The target was the glyoxalase/fosfomycin resistance/dioxygenase domain-containing protein from Brevibacterium casei.

Target sequence: MPVSPHVFISGGQCAAAFERYRDILGGDLTIALAKDAPPEARMPGAPEDSVMHAELDLGDSRIMGADDPTGTGDAMTGVALFYAAPDPEVAKRIFDVLAEGGEVQMPFAPTFWSAGFGACIDQFGVPWMIDTTQEPAPQ

Starting minibinder: SVSPKEIVDMGRADVKNNPIYDPADRVVLNGILQEAYDNRHDPDVFKGVIRKLAYEIVQIYDRASQ

In silico complex, binder last:
């Protein structure tokens, strides 16, 4: 079985986050809500629309997540979800959409190692590095 | 196409000329660039070292934006 990243989203935002990731990256989204679980399996006081499990299947990879009932909204550290597109214009579009409402750590631009690279923390506290597989131009 | 050595050479020029880096940043980044150069013939190790370099540069940009 492949290793898959699992993120915990604060503030009841997991469904919104994964729907947005599906809209940006494509793939098949599966969401399991608390209201669809047996009552004995639910955390007491959990909202009906709390996400117990989200999975975005991208084919060769997947991203998983859930709502964090104790979430403080703190940014994740020492990790990043990495995505590389072959075309820097496509990569820039993905970066710009992910960065909306979040924090840009490094603006998307050509670098000495990539035809386009940027880093951001999205509005849900998830850190991203968006790269391009096209090689950089010689300086 | 761009060789591993060319990437390292461009990186050394960036470290030298880019005003976002302070002197301590330049020491760290040049150390990682030397590691990349030393591993230039191993594509998997080279790629990993370049990703380590990218992560450090992201931290420098993030600090500068604070």
């Amino acid at each position: 079985m492949p290793v898959s990243p699992h993120v915990f989203i604060s503030g009841g935002q997991c469904a919104a986050a994964f729907e947005r990731y599906r809209d940006i990256l494509g793939g098949d989204l599966t969401i399991a809500l608390a209201k669809d679980a047996p009552p004995e399996a639910r955390m007491p006081g959990a909202p009906e629309d709390s996400v117990m499990h989200a999975e975005l299947d991208l084919g060769d990879s997947r991203i998983m997540g859930a709502d964090d009932p104790t979430g403080t909204g703190d940014a994740m550290t020492g990790v990043a979800l990495f995505y590389a597109a072959p075309d820097p214009e496509v990569a820039k579009r993905i970066f710009d959409v992910l960065a909306e409402g979040g924090e840009v750590q490094m603006p998307f631009a050509p670098t000495f190692w990539s035809a386009g690279f940027g880093a951001c923390i999205d509005q849900f506290g998830v850190p991203w590095m968006i790269d391009t597989t096209q090689e950089p131009a010689p300086q | 196409s761009v060789s591993p050595k060319e990437i390292v050479d461009m990186g050394r020029a960036d470290v030298k000329n880019n005003p976002i880096y302070d002197p301590a940043d330049r020491v760290v980044l040049n150390g990682i660039l030397q590691e990349a150069y030393d591993n230039r013939h191993d594509p998997d190790v080279f790629k990993g070292v370049i990703r380590k370099l990218a992560y450090e540069i992201v931290q420098i940009y993030d600090r500068a934006s604070q």

All structures and outcomes described here were predicted by a model, and none was verified by experiment.

## Design 1: Ser1His and Asp14Met

The binder's N-terminal Ser1 grazed target Glu135, while Asp14, in helix 1, lay against target Phe112. With histidine and methionine in their places, the design was predicted to bind more weakly than its parent, the starting sequence. The model could not place it reliably, leaving the cause unclear.

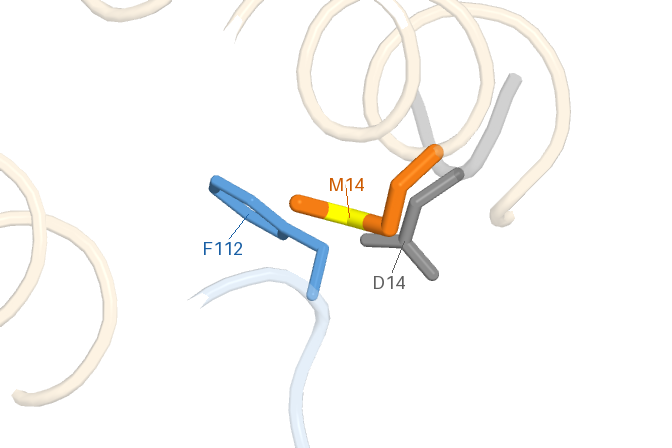
Asp14Met beside target Phe112, with the old side chain gray, the new one orange and the target blue. In every panel, a dashed line is a polar contact in that particular model; the text goes by what most predictions agree on, which may be fewer bonds.

## Design 2: Val2Ala and Tyr55Trp

Val2, in the binder's opening loop, touched target Pro136 and hydrogen-bonded through its backbone to target Glu135. Tyr55, in helix 3, just reached target Gly78. The substitutions were predicted to be beneficial, and this design became the parent. Ala2 formed a backbone-to-backbone hydrogen bond with target Pro136 and also met Pro138, while Trp55 rested on target Gly78 and Met129. A smaller residue may have let the loop settle closer, and the larger ring probably covered more nonpolar surface.

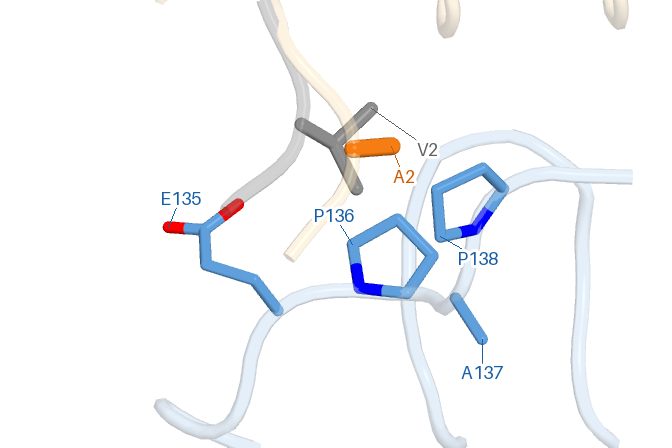
Val2Ala beside target Glu135 to Pro138.

## Design 3: Glu6Tyr, Leu33Tyr and Tyr61Lys

Binder Glu6 touched target Pro138, Leu33 in helix 2 brushed target Phe112, and Tyr61 covered target Met106. The design ranked far lower than the parent and had no dependable binding arrangement. Replacing an aromatic ring with charged lysine beside methionine was one plausible cause.

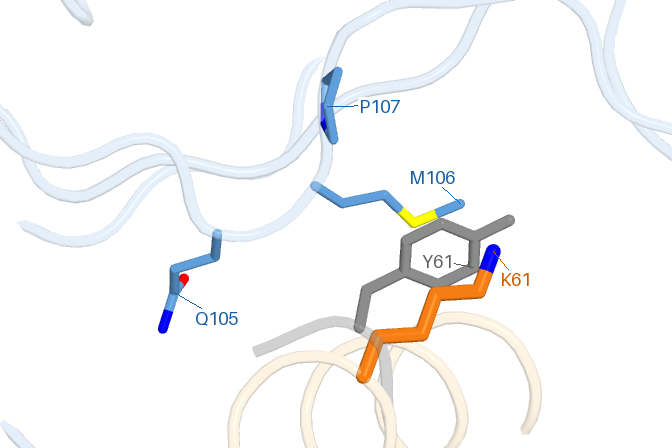
Tyr61Lys near target Gln105, Met106 and Pro107.

## Design 4: Ala2Ser and Met10Ile

Ala2 sat against target Pro136 and Pro138, and Met10, in helix 1, spanned target Phe112 and Gln139. The modelled interaction got weaker. Ser2 lost the backbone hydrogen bond and only skimmed the prolines, while Ile10 kept Phe112 alone. Polar serine may have suited the proline rings poorly, and branched isoleucine lacked methionine's reach.

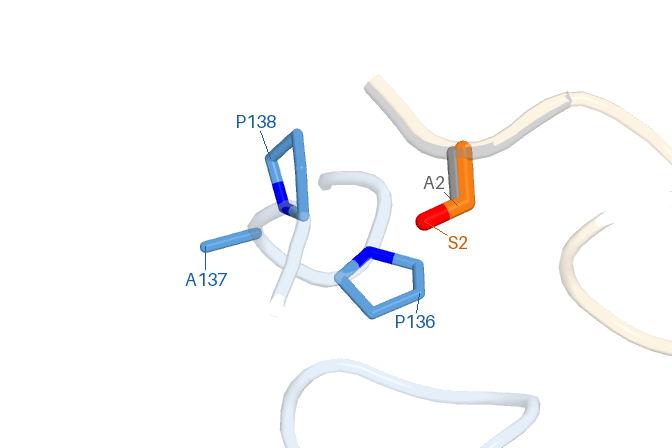
Ala2Ser beside target Pro136, Ala137 and Pro138.

## Design 5: Glu6Trp, Met10Asp and Trp55His

Glu6 contacted target Pro138, Met10 met target Phe112 and Gln139, and Trp55 lay on target Gly78 and Met129. By the model, this design was much less likely to bind. No convincing complex emerged, though a charge beside Phe112 and a smaller, more polar ring beside Met129 could both have cost hydrophobic contact.

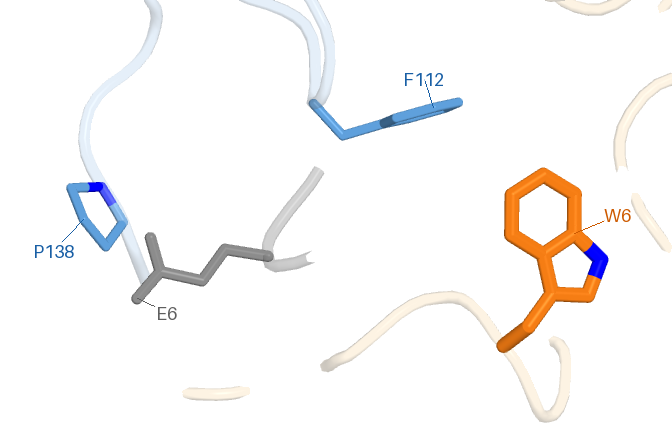
Glu6Trp, laid onto the parent's pose, near target Phe112 and Pro138.

## Design 6: Ile7Asp and Asp62Arg

Ile7, in helix 1, touched target Trp113 and Pro136. Asp62, in helix 3, met target Gln105 close to the negatively charged Glu103. The pair was predicted to be strongly deleterious, and the binder's position was uncertain. Arginine removed a like-charge pairing, but burying aspartate among nonpolar rings may have outweighed any benefit.

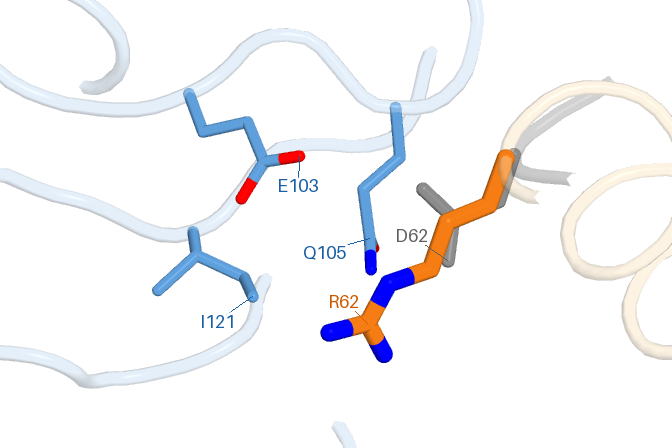
Asp62Arg near target Glu103, Gln105 and Ile121.

## Design 7: Val45Ala and Asp62Ile

Val45, in helix 3, had no lasting contact with the target, and Asp62 still sat by target Gln105 and Glu103. This design ranked higher and became the parent. Ile62 kept the Gln105 contact, and Ala45 stayed off the interface. Binder Trp55 and Tyr61 gained target Val79 and Pro107, respectively. Relief of charge repulsion was the likeliest reason, although neither substitution was tested alone.

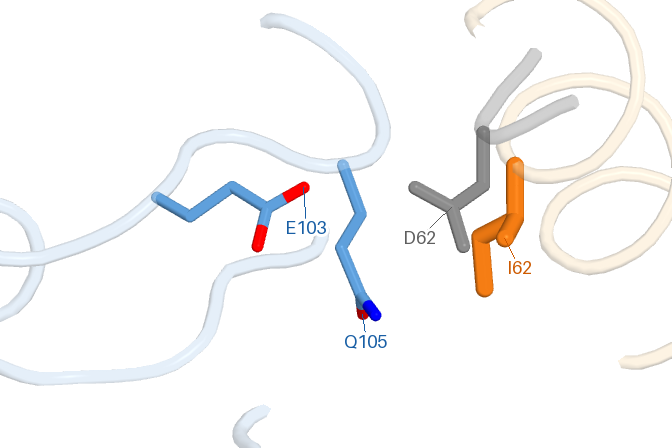
Asp62Ile beside target Glu103 and Gln105.

## Design 8: Ala45Val, Leu53Ala and Ile57Val

Along helix 3, Ala45 lay clear of the target, Leu53 touched target Phe112, and Ile57 contacted target Met106, Phe112 and Trp113. The design was predicted to bind much more tightly and became the parent.

The restored Val45 remained off the interface. Ala53 still met Phe112, and Val57 kept both aromatic rings but left Met106. Binder Val58 gained target Trp113 and Ser65 gained target Gln105, although binder Ala2, Ile7 and Asp14 gave up contacts. Smaller side chains may have let helix 3 seat more closely around the two rings.

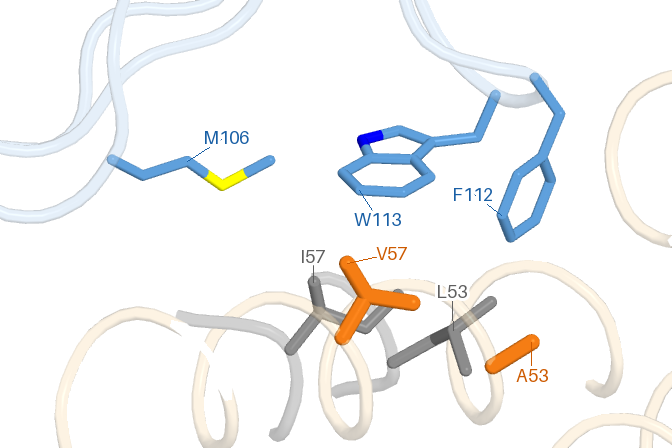
Leu53Ala and Ile57Val near target Met106, Phe112 and Trp113.

## Design 9: Gly11Tyr and Ala54Ser

Gly11, in helix 1, lightly touched target Phe112, and Ala54 sat on target Trp113. The modelled interaction became far weaker, with no well-defined complex. Tyrosine may have been too large for glycine's space, and serine's hydroxyl may have been costly to bury.

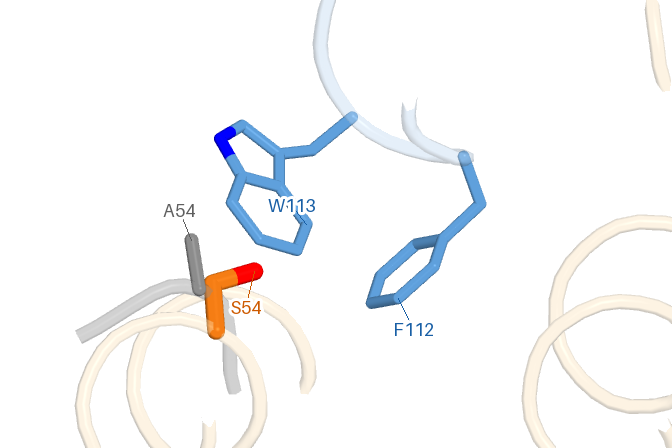
Ala54Ser beside target Phe112 and Trp113.

## Design 10: Ala2Val, Asp14Glu and Ile62Asp

Ala2 engaged target Pro136 and Pro138, Asp14 grazed target Phe112, and Ile62 touched target Gln105. The design ranked far lower. Val2 traded the Pro136 hydrogen bond for one to target Glu135, and Glu14 pressed against Phe112. Asp62 gained a backbone hydrogen bond with Gln105 but again faced target Glu103. Renewed repulsion and the shifted loop could both have contributed.

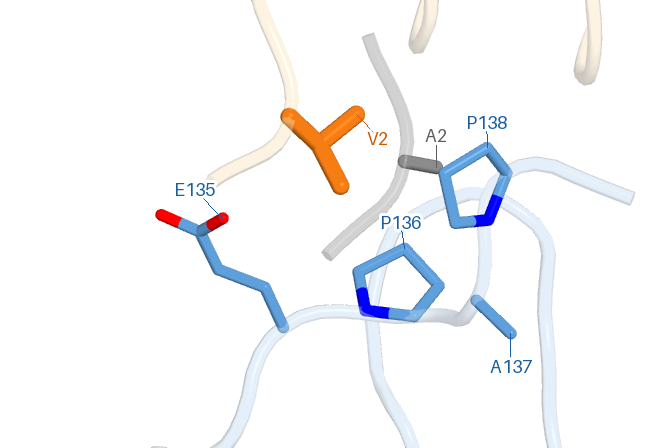
Ala2Val beside target Glu135 to Pro138.

## Design 11: Tyr61Leu and Ser65Asp

Near the end of helix 3, Tyr61 covered target Met106 and Pro107, and Ser65 touched target Gln105. Much weaker binding was predicted. Leu61 reached only Met106, Asp65 made no stable contact, and binder Met10, Ala53 and Val57 lost target Phe112. Leucine probably offered too little surface, while aspartate may have been unwelcome near target Glu103.

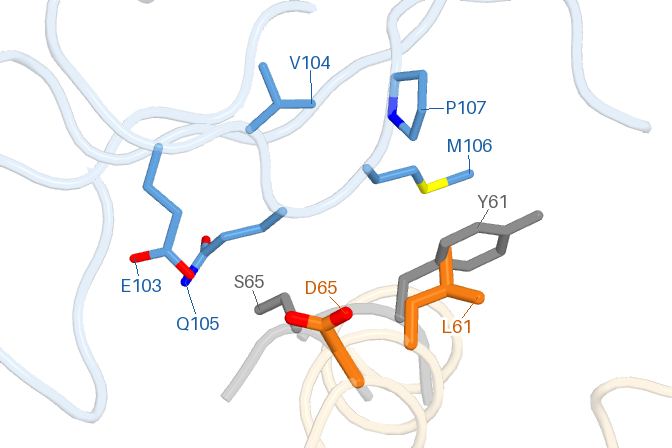
Tyr61Leu and Ser65Asp along target Glu103 to Pro107.

## Design 12: Glu6Ser and Ala54Pro

Glu6 leaned on target Pro138, and Ala54 on target Trp113. Together, the substitutions were predicted to be highly deleterious. Ser6 lost touch with the target. Pro54 kept Trp113 and added target Phe117, but binder Val57, Val58 and Ser65 lost target Phe112, Trp113 and Gln105, respectively. Proline, lacking a backbone hydrogen-bond donor, probably distorted helix 3.

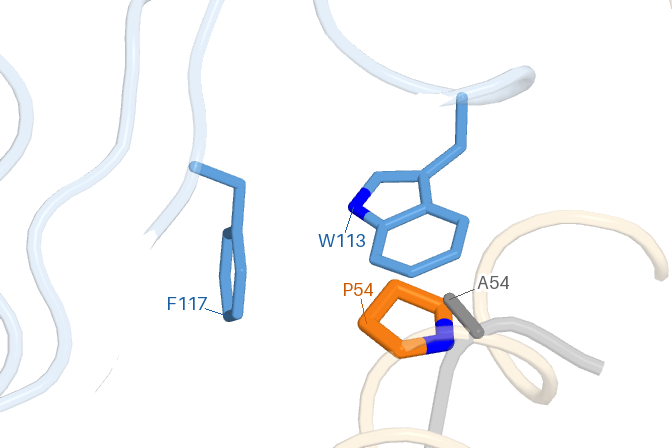
Ala54Pro beside target Trp113 and Phe117.

## Design 13: Met10Ser and Ser65Leu

In this parent, Met10 bridged target Phe112 and Pro138, while Ser65 met target Gln105. The model made this design less likely to bind. Leu65 retained Gln105, but Ser10 touched only Phe112, and binder Ala2 also lost Pro138. Serine was presumably too short to bridge the two target loops.

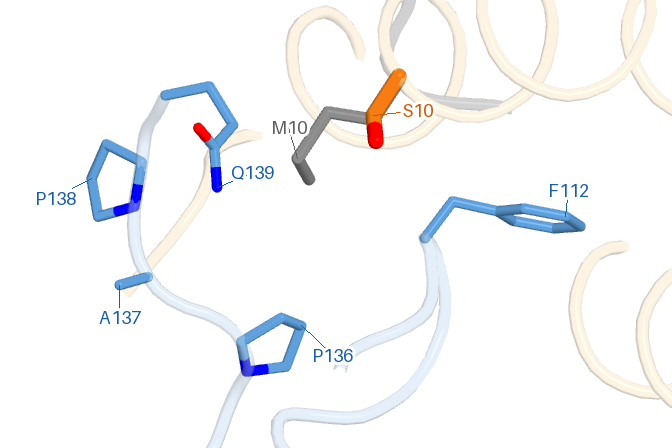
Met10Ser near target Phe112 and Pro136 to Gln139.

## Design 14: Ala2Arg and Asp14Ser

Ala2 hydrogen-bonded to target Pro136 and touched Pro138, whereas Asp14 scarcely reached target Phe112. This design ranked lower. Arg2 touched Pro136 but hydrogen-bonded instead to the backbone of target Thr111 and Phe112. Ser14 made no lasting contact, and binder Met10 lost Pro138. The new bonds apparently did not make up for the disturbed fit.

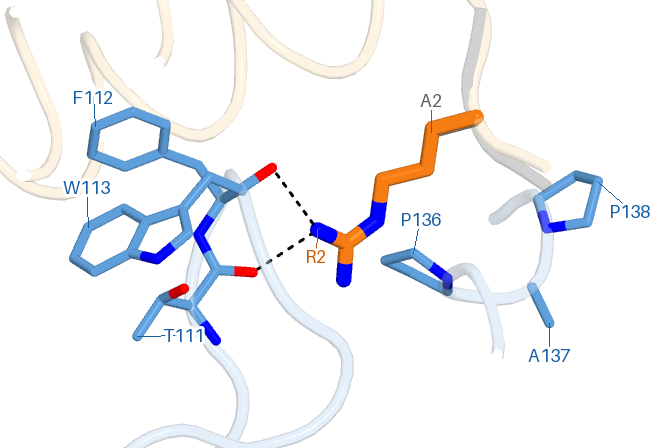
Ala2Arg near target Thr111 to Trp113 and Pro136 to Pro138.

## Design 15: Ala53Val and Ser65Leu

Ala53 rested on target Phe112, and Ser65 on target Gln105. The modelled interaction weakened greatly. Val53 added target Trp113, but binder Met10 and Val57 lost Phe112, Val58 lost Trp113, and Leu65 merely skimmed the target strand. Extra bulk at position 53 may have lifted the helix, consistent with design 8.

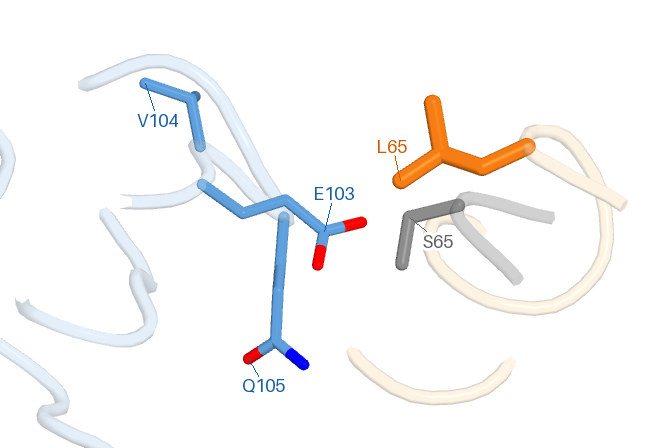
Ser65Leu near target Glu103, Val104 and Gln105.

## Design 16: Glu6Leu and Met10Phe

Binder Glu6 and Met10 both touched target Pro138, with Met10 also on target Phe112. The pair was predicted to be deleterious. Leu6 hardly reached Pro138, while Phe10 met target Thr111, Phe112 and Gln139. Binder Ser1 and Ala2 lost their hold on the target's C-terminal tail, which the rigid ring may have displaced.

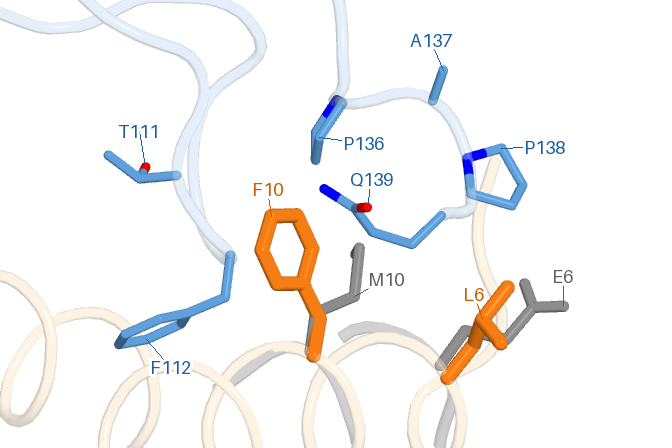
Glu6Leu and Met10Phe near target Thr111, Phe112 and Pro136 to Gln139.

## Design 17: Met10Tyr and Ala54Trp

Met10 lay between target Phe112 and Pro138, and Ala54 faced target Trp113. The design was predicted to bind far more weakly. Tyr10 hydrogen-bonded to the backbone of target Pro110 and touched both target loops, while Trp54 met target Trp113 and Phe117. However, binder Ser1 lost target Glu135, Ala2 lost its hydrogen bond, and Val58 lost Trp113. The large rings probably made their contacts at the expense of the overall fit.

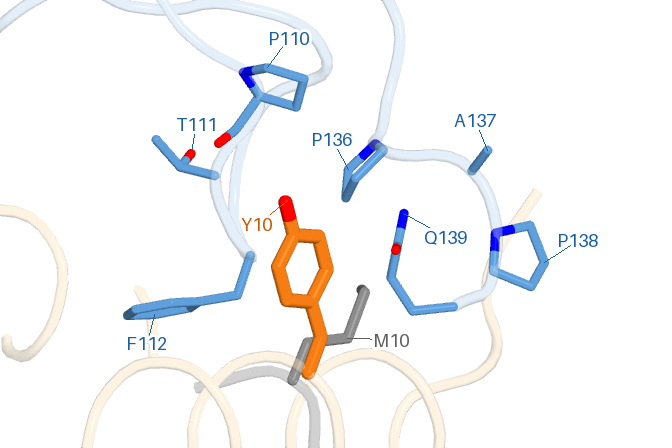
Met10Tyr near target Pro110 to Phe112 and Pro136 to Gln139.

## What the predictions favored

Design 8 ranked highest overall, far above the start, and carried Val2Ala, Leu53Ala, Tyr55Trp, Ile57Val and Asp62Ile.

Final sequence: SASPKEIVDMGRADVKNNPIYDPADRVVLNGILQEAYDNRHDPDVFKGVIRKAAWEVVQIYIRASQ

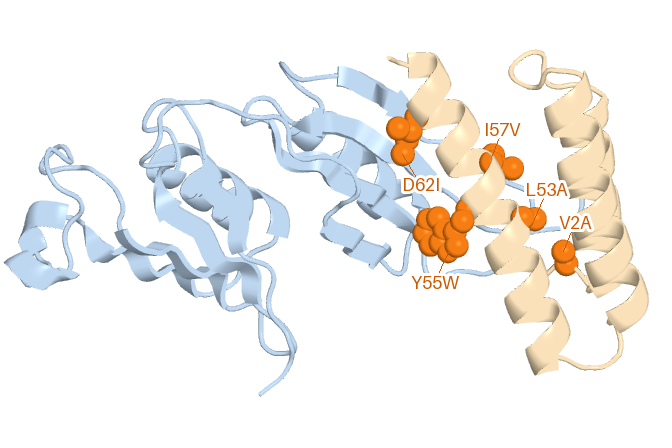
The final complex, with the target pale blue, the binder pale orange and side chains that differ from the start as orange spheres.

Because substitutions always came in groups, preferences at single positions remained inferences. The predictions favored compact nonpolar side chains at binder positions 53, 54, 57 and 58 around target Phe112 and Trp113, supported by binder Ile7 and Ile50. Large aromatics suited the flanks, with binder Trp55 on target Phe82 and Met129, and binder Tyr61 on target Met106 and Pro107. The target's tail was best matched by a small Ala2, hydrogen-bonded to target Pro136, and a flexible Met10 linking target Pro138 to Phe112. Uncharged residues at binder positions 62 and 65 suited target Gln105.

The predictions disfavored acidic side chains near target Glu103, polar replacements for binder Ile7, Met10 or Ala54, proline within helix 3, and added bulk at binder positions 2, 10, 11, 53 and 54.